The target was a ketosteroid isomerase homolog from Pseudomonadota, and the starting binder was a 90-residue miniprotein.

Target sequence: MPDRRSILRSPLALTAGMLAVSFMAPLQAQAVAPSGASAVREAEIAFAATMAKRDFKAFAEFVAEDAIFINGSKPLRGRAAVLAEWKRFFDGAEAPFSWAPDLVEALPDGTLAYSTGPVHAKGKLVARFASTWRLDPDGRWRVVFDNGSDVCDCKR

Starting binder: SREARVAYLRRRHTRYLSPNSADAILEIAASRGISTREVELKLRVFEKQRREAAAAGDYARSAPGHAGFFDFLRILRSGPTEEELERRIQ

Predicted starting complex, target first:
Amino acid sequence: MPDRRSILRSPLALTAGMLAVSFMAPLQAQAVAPSGASAVREAEIAFAATMAKRDFKAFAEFVAEDAIFINGSKPLRGRAAVLAEWKRFFDGAEAPFSWAPDLVEALPDGTLAYSTGPVHAKGKLVARFASTWRLDPDGRWRVVFDNGSDVCDCKR
Amino acid sequence: SREARVAYLRRRHTRYLSPNSADAILEIAASRGISTREVELKLRVFEKQRREAAAAGDYARSAPGHAGFFDFLRILRSGPTEEELERRIQ
Repeated sequence: MPDRRSILRSPLALTAGMLAVSFMAPLQAQAVAPSGASAVREAEIAFAATMAKRDFKAFAEFVAEDAIFINGSKPLRGRAAVLAEWKRFFDGAEAPFSWAPDLVEALPDGTLAYSTGPVHAKGKLVARFASTWRLDPDGRWRVVFDNGSDVCDCKR
Repeated sequence: SREARVAYLRRRHTRYLSPNSADAILEIAASRGISTREVELKLRVFEKQRREAAAAGDYARSAPGHAGFFDFLRILRSGPTEEELERRIQ
């Protein structure tokens, strides 16, 4: 029976094969848009951009009120303490370092995430950062923990 | 040379600071008109202050105080003269 186009009966295959695909395809679209990790990756990139742009006010907006930064020898507890110490990194026209995420993971409920990646200064790998991000009630992702750890550049 | 200055800083003050970090710190310092000697003096004052704070129980900092890239970067600012820094080390 030529019709065919039983093989190509897209309409018929549409019943079984295409329907199966259709039923699964809706889930495919949702699986392509992982909300928490993608949103945090973009937030981390935007956060790093504030340093490159020398925009301390924008930097401050990414820091949660209750944030704890552990970059160097003592913890900075609370947004005010973080800003008081980080203000000096925004002095001058040239950013003293840059960073970008190379790994971002979000908890299944999409309200807490972890971001880590390299830190460069003067074109050299000097550290890795690690940041914990929280989705605040106002819908913004903010940093609640931040850490920078020195790295060995053992080839130099 | 730059390599010699980097080795000097690492050997004298913190062997935990990577060569890349030492090199970057000295390059940043140079761009700000801060000599290698001034960087060394600022680090020594910083480390002395950290040791004194730890001995006094000034805060709950329990980890060994090794100056890292971000600590060095924070001390690269306008401030005391080299003469004043030398006095603080005493």

All structures and effects on binding described here were estimated by modeling, and none was tested experimentally.

The binder sat on the target mainly through two helices. Helix 2 lay along the target's strand residues Lys124 to Val126 and the adjoining Lys122. Helix 4 set Phe69, Phe70 and Leu73 against a largely nonpolar surface that included the target's Phe89, Pro96, Phe97 and Val126. Polar contacts ran along its edge, where the binder's Asp71 and Arg74 met the target's Asn71 to Ser73 loop. This design served as the first lead.

## Design 1: Leu73

The swap p.Leu73Ala had a predicted consequence for complex formation: a loss. Leucine in helix 4 had packed against the target's Phe89, Pro96 and Phe97, whereas alanine only grazed Phe89. A methyl group was probably too small to cover that hydrophobic patch, and the starting design remained the current lead.

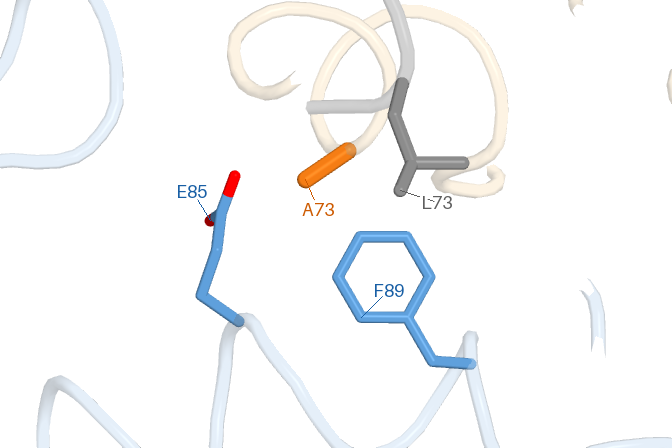
The swap p.Leu73Ala near the target's Glu85 and Phe89, with the old binder laid onto the new pose, the old side chain gray, the new one orange and target residues blue. Each close-up shows one of several predicted models, with close polar atoms joined by dashes; the text goes by what most predictions agree on, which may be fewer bonds.

## Design 2: Phe70

Here is what p.Phe70Leu did to the binder: it lowered predicted affinity. The helix 4 phenylalanine had reached the target's Asn71, Phe97 and Gly148, but leucine kept only Phe97. The broad, flat ring seemed to span this site in a way the smaller side chain could not.

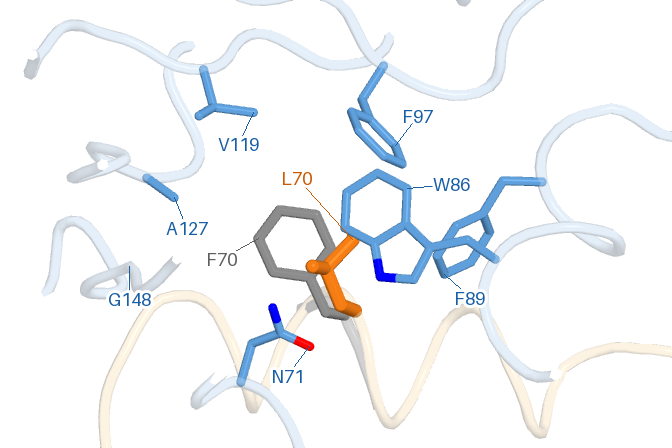
The swap p.Phe70Leu among target residues including Asn71, Phe97 and Gly148.

## Design 3: Leu73 and Arg77

Following p.Leu73Glu and p.Arg77Met, the target was predicted to be bound far worse than by the current lead. The variant could not be placed reliably, so its contacts were unknown. Putting a carboxylate where leucine had met the target's aromatic rings was a plausible cause, though the two helix 4 swaps could not be judged separately.

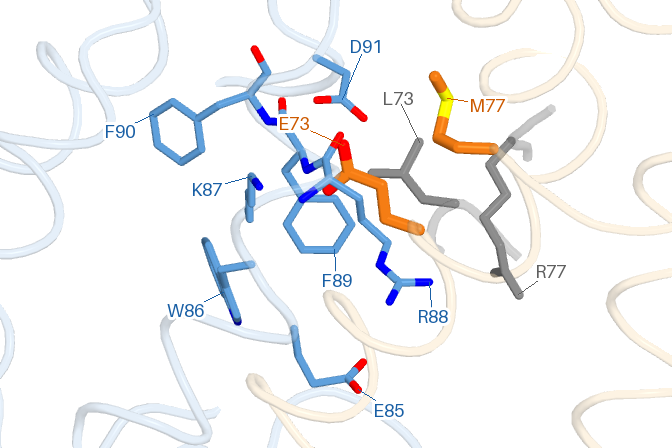
The swaps p.Leu73Glu and p.Arg77Met, laid onto the lead's pose, near the target's Glu85, Arg88 and Phe89.

## Design 4: Arg77

For p.Arg77Tyr, the computed effect on complex formation was a gain. Arginine in helix 4 had held its positive charge close to the target's Arg88. Tyrosine instead packed against Arg88, Phe89 and Pro96, probably both relieving repulsion and extending the nonpolar contact around the binder's Leu73. Some helix 2 contacts slipped, including the salt bridge from Asp23 to the target's Lys124. This design became the current lead, and Tyr77 was carried forward.

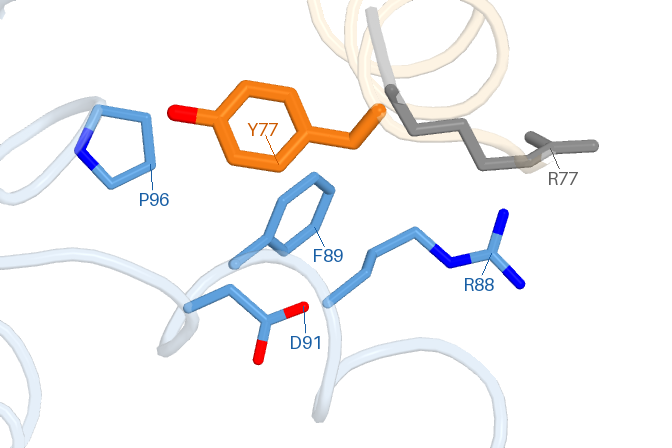
The swap p.Arg77Tyr beside the target's Arg88, Phe89 and Pro96.

## Design 5: Ala24

What p.Ala24Gln did was lower the predicted affinity. Alanine in helix 2 had rested on the target's Ala121, and glutamine also reached Lys124 and Val126. However, the binder's Asn20 and Asp23 lost their packing against Lys124, and Glu27 lost its salt bridge to it. The longer side chain may have gained its contacts at its neighbors' expense.

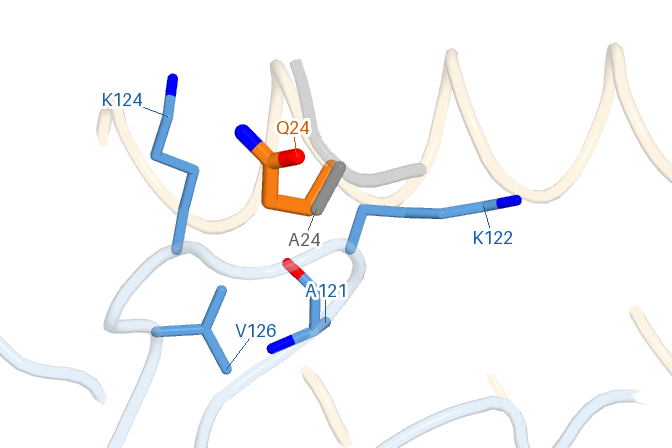
The swap p.Ala24Gln with the target's Ala121, Lys122, Lys124 and Val126.

## Design 6: Phe70 and Leu73

After p.Phe70Ser and p.Leu73Thr, modeled binding was weaker than in the current lead. Serine gave up the ring's packing on the target's Phe97, Val119 and Gly148, while threonine kept Phe89 but lost Pro96 and Phe97. Both swaps replaced hydrophobic bulk with a small polar group, and either could have contributed.

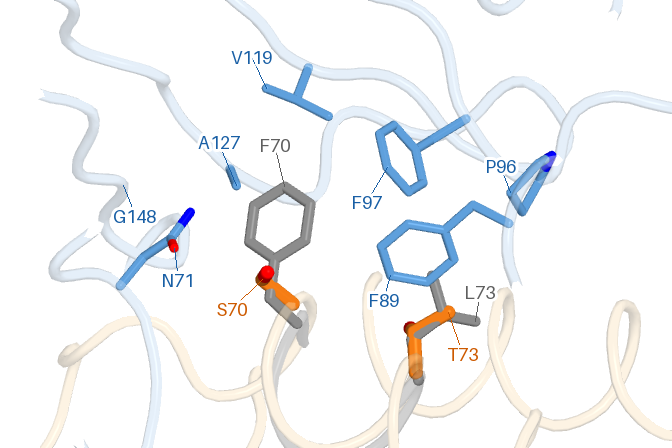
The swaps p.Phe70Ser and p.Leu73Thr near the target's Phe89, Pro96, Phe97 and Val119.

## Design 7: Arg61

The predicted consequence of p.Arg61Ile for complex formation was essentially no difference. This loop arginine had packed on the target's Ser73 and hydrogen-bonded to its backbone, and isoleucine kept just the packing. Either that bond mattered little, or a regained one from the binder's Arg74 to the target's Asn71 backbone offset it. The swap was not kept.

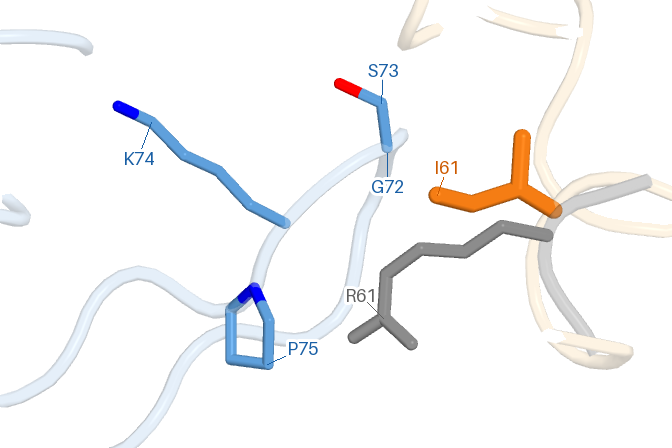
The swap p.Arg61Ile beside the target's Gly72, Ser73 and Lys74.

## Design 8: Ile28

As for p.Ile28Tyr, it reduced the binder's computed affinity. Tyrosine in helix 2 preserved isoleucine's packing on the target's Lys122 and added Pro96, so the contacts did not explain the decline.

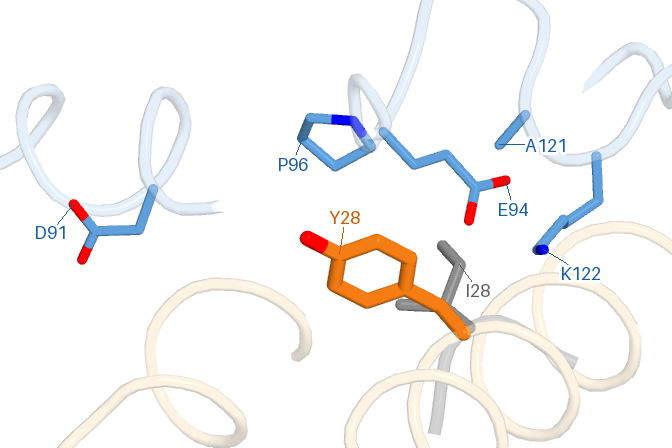
The swap p.Ile28Tyr near the target's Glu94, Pro96 and Lys122.

## Design 9: Gly65

With p.Gly65Val, the target was expected to be bound far less well than by the current lead. The loop glycine had made a backbone-to-backbone hydrogen bond with the target's Asp150, and the variant found no dependable docking position. Glycine allows close approaches and backbone angles that a branched side chain resists, and this loop may have needed either.

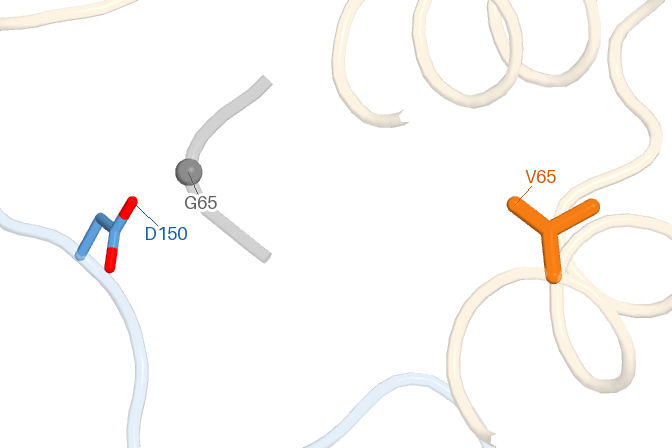
The swap p.Gly65Val, laid onto the lead's pose, beside the target's Asp150.

## Design 10: Ser21

For p.Ser21Asp, the modeled effect on complex formation was a loss. Both residues only brushed the target's Val126 from helix 2. Elsewhere, the binder's Glu27 lost its salt bridge to the target's Lys124, and Phe69 its backbone hydrogen bond to Asp150. Ser21 had bonded to that target aspartate in some designs, so a new negative charge nearby may have been unwelcome.

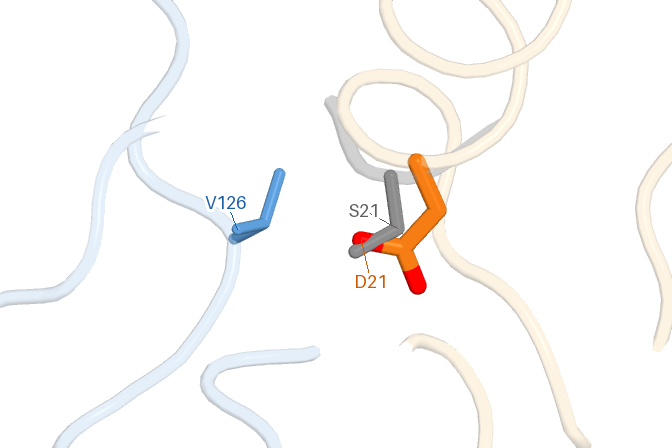
The swap p.Ser21Asp next to the target's Val126.

## Design 11: Asp71

Here is what p.Asp71Glu did: it left predicted affinity about unchanged. Like aspartate, glutamate in helix 4 packed on the target's Gly72 and Ser73 and hydrogen-bonded to the Ser73 backbone, and it also bonded to the serine side chain. This edge apparently accommodated either length of acid. The lead kept its aspartate.

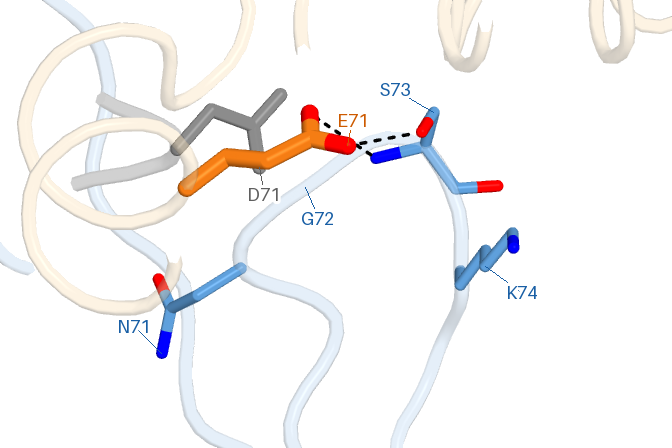
The swap p.Asp71Glu against the target's Asn71 to Lys74 loop.

## Design 12: Asp23 and Leu73

Following p.Asp23Asn and p.Leu73Gly, predicted binding fell far below that of the current lead. Asparagine in helix 2 retained little of the packing on the target's Lys124. Glycine left the target's Phe89, Pro96 and Phe97 nearly uncovered, and the binder's Tyr77 also lost Phe89. Glycine might have loosened helix 4 too, but neither swap was tried alone.

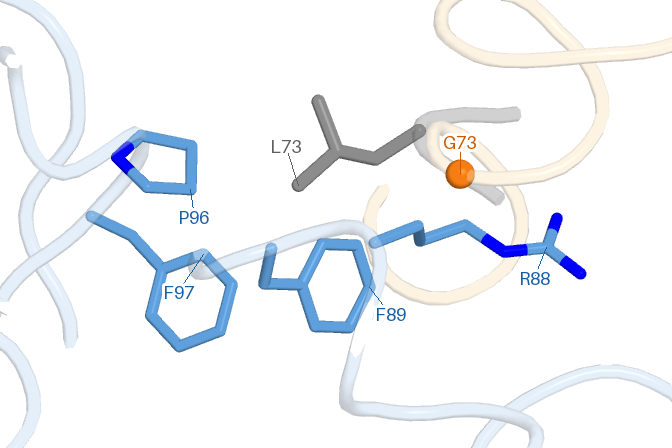
The swap p.Leu73Gly with the target's Arg88, Phe89, Pro96 and Phe97.

## Design 13: Asn20 and Ser31

The pair p.Asn20Phe and p.Ser31Lys, both in helix 2, had a large computed consequence for complex formation: a loss. Phenylalanine gave up asparagine's packing on the target's Lys124 and its hydrogen bond to the Leu125 backbone. Lysine, replacing a serine that made little contact, formed a salt bridge with the target's Glu94 but came close to the positive Lys122. The binder's Glu27 also lost its bridge to Lys124. Which swap mattered more was unresolved.

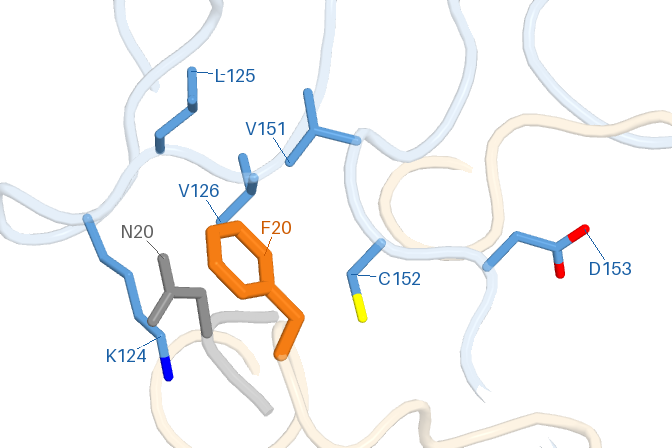
The swap p.Asn20Phe near the target's Lys124, Leu125 and Val126.

## Design 14: Leu73

What p.Leu73His did was sharply lower the predicted affinity. Histidine packed on the same target residues as leucine, Phe89, Pro96 and Phe97, so contacts alone did not account for this. Its polar ring was probably costly to bury there. Together with the alanine result, this suggested that the site needed both bulk and hydrophobicity.

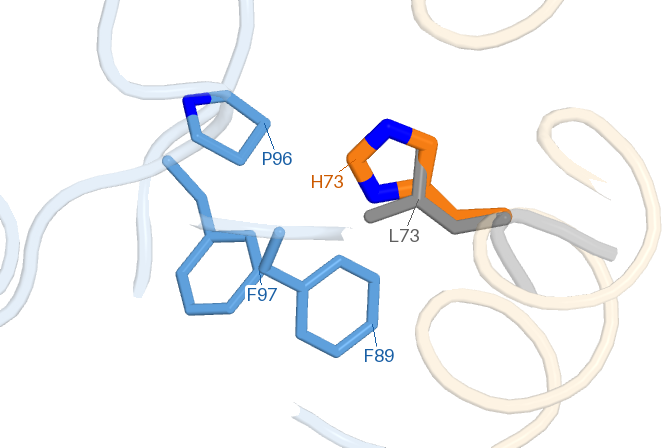
The swap p.Leu73His against the target's Phe89, Pro96 and Phe97.

## Design 15: Leu73 and Arg74

After p.Leu73Arg and p.Arg74Gly, the target was predicted to be held far more weakly than by the current lead. No trustworthy complex emerged. The pair put a charge at the hydrophobic position of helix 4 and removed a side chain that had packed on the target's Phe89. Either change could have been responsible.

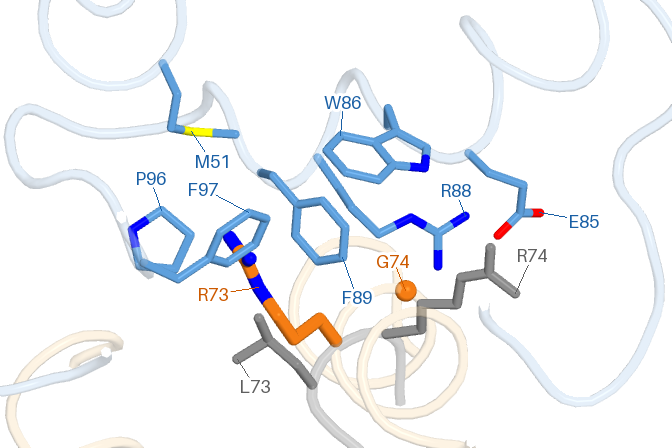
The swaps p.Leu73Arg and p.Arg74Gly, laid onto the lead's pose, near the target's Glu85, Arg88, Phe89 and Phe97.

## Design 16: Glu27

For p.Glu27Phe, the predicted effect on complex formation was a large loss. Glutamate in helix 2 had packed on the target's Lys122 and formed a salt bridge with Lys124. The variant's placement was too uncertain to read, but a bulky, uncharged ring was likely a poor partner for those lysines.

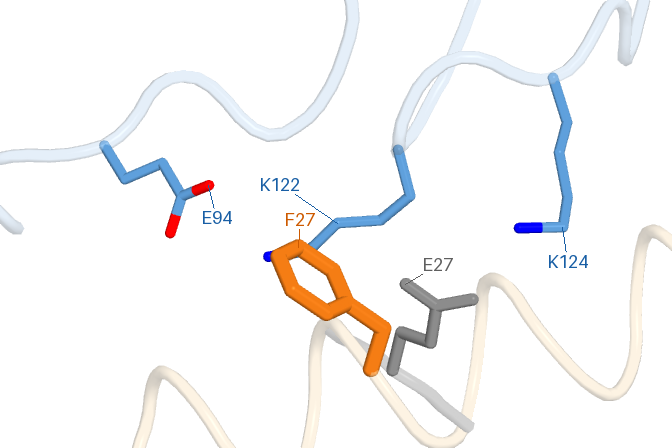
The swap p.Glu27Phe, laid onto the lead's pose, near the target's Glu94, Lys122 and Lys124.

## Design 17: Asn20 and Ala67

Here is what p.Asn20Asp and p.Ala67Gly did together: they raised predicted affinity. Aspartate in helix 2 still packed on the target's Lys124 but lost the hydrogen bond to the Leu125 backbone. Glycine traded alanine's packing on the target's Asn71 and Gly72 for glancing contacts with Gly72 and Gly148 to Asp150, and the binder's Arg74 regained its bond to the Asn71 backbone. An acid near lysine or a more pliable loop might have helped, but neither swap could be credited alone. Both were kept.

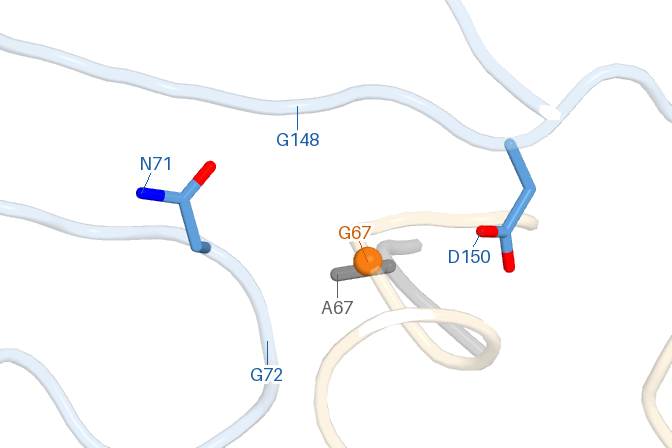
The swap p.Ala67Gly near the target's Asn71, Gly72, Gly148 and Asp150.

## The final design

Design 17, carrying p.Asn20Asp, p.Ala67Gly and p.Arg77Tyr, was the best overall. It was predicted to bind far better than the start, with a confidently modeled interface.

Final binder: SREARVAYLRRRHTRYLSPDSADAILEIAASRGISTREVELKLRVFEKQRREAAAAGDYARSAPGHGGFFDFLRILYSGPTEEELERRIQ

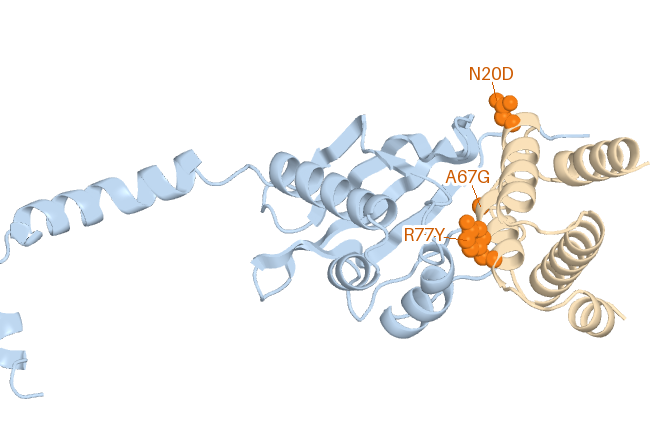
The whole final complex, with the target pale blue, the binder pale orange and side chains that differ from the start as orange spheres.

## What the target wanted

The predictions favored hydrophobic coverage of the target's Phe89, Pro96 and Phe97 by helix 4. That meant an aromatic ring at binder position 70, leucine at 73, and tyrosine rather than arginine at 77, beside the target's Arg88. Every design with a small, polar or charged residue at 73 fared worse.

On helix 2, they favored Glu27 against the target's Lys122 and Lys124, with a small Ala24, an uncharged Ser21 and Ile28 retained. In the binder's loop, they favored Gly65 against the target's Asp150, while Asp20 and Gly67 were supported only as a pair. Binder positions 61 and 71 tolerated the swaps tried. The changes to avoid were shrinking the hydrophobic anchors, burying polar groups among the target's phenylalanines, and adding bulk at binder positions 24, 27, 28 or 65, even where it brought new contacts.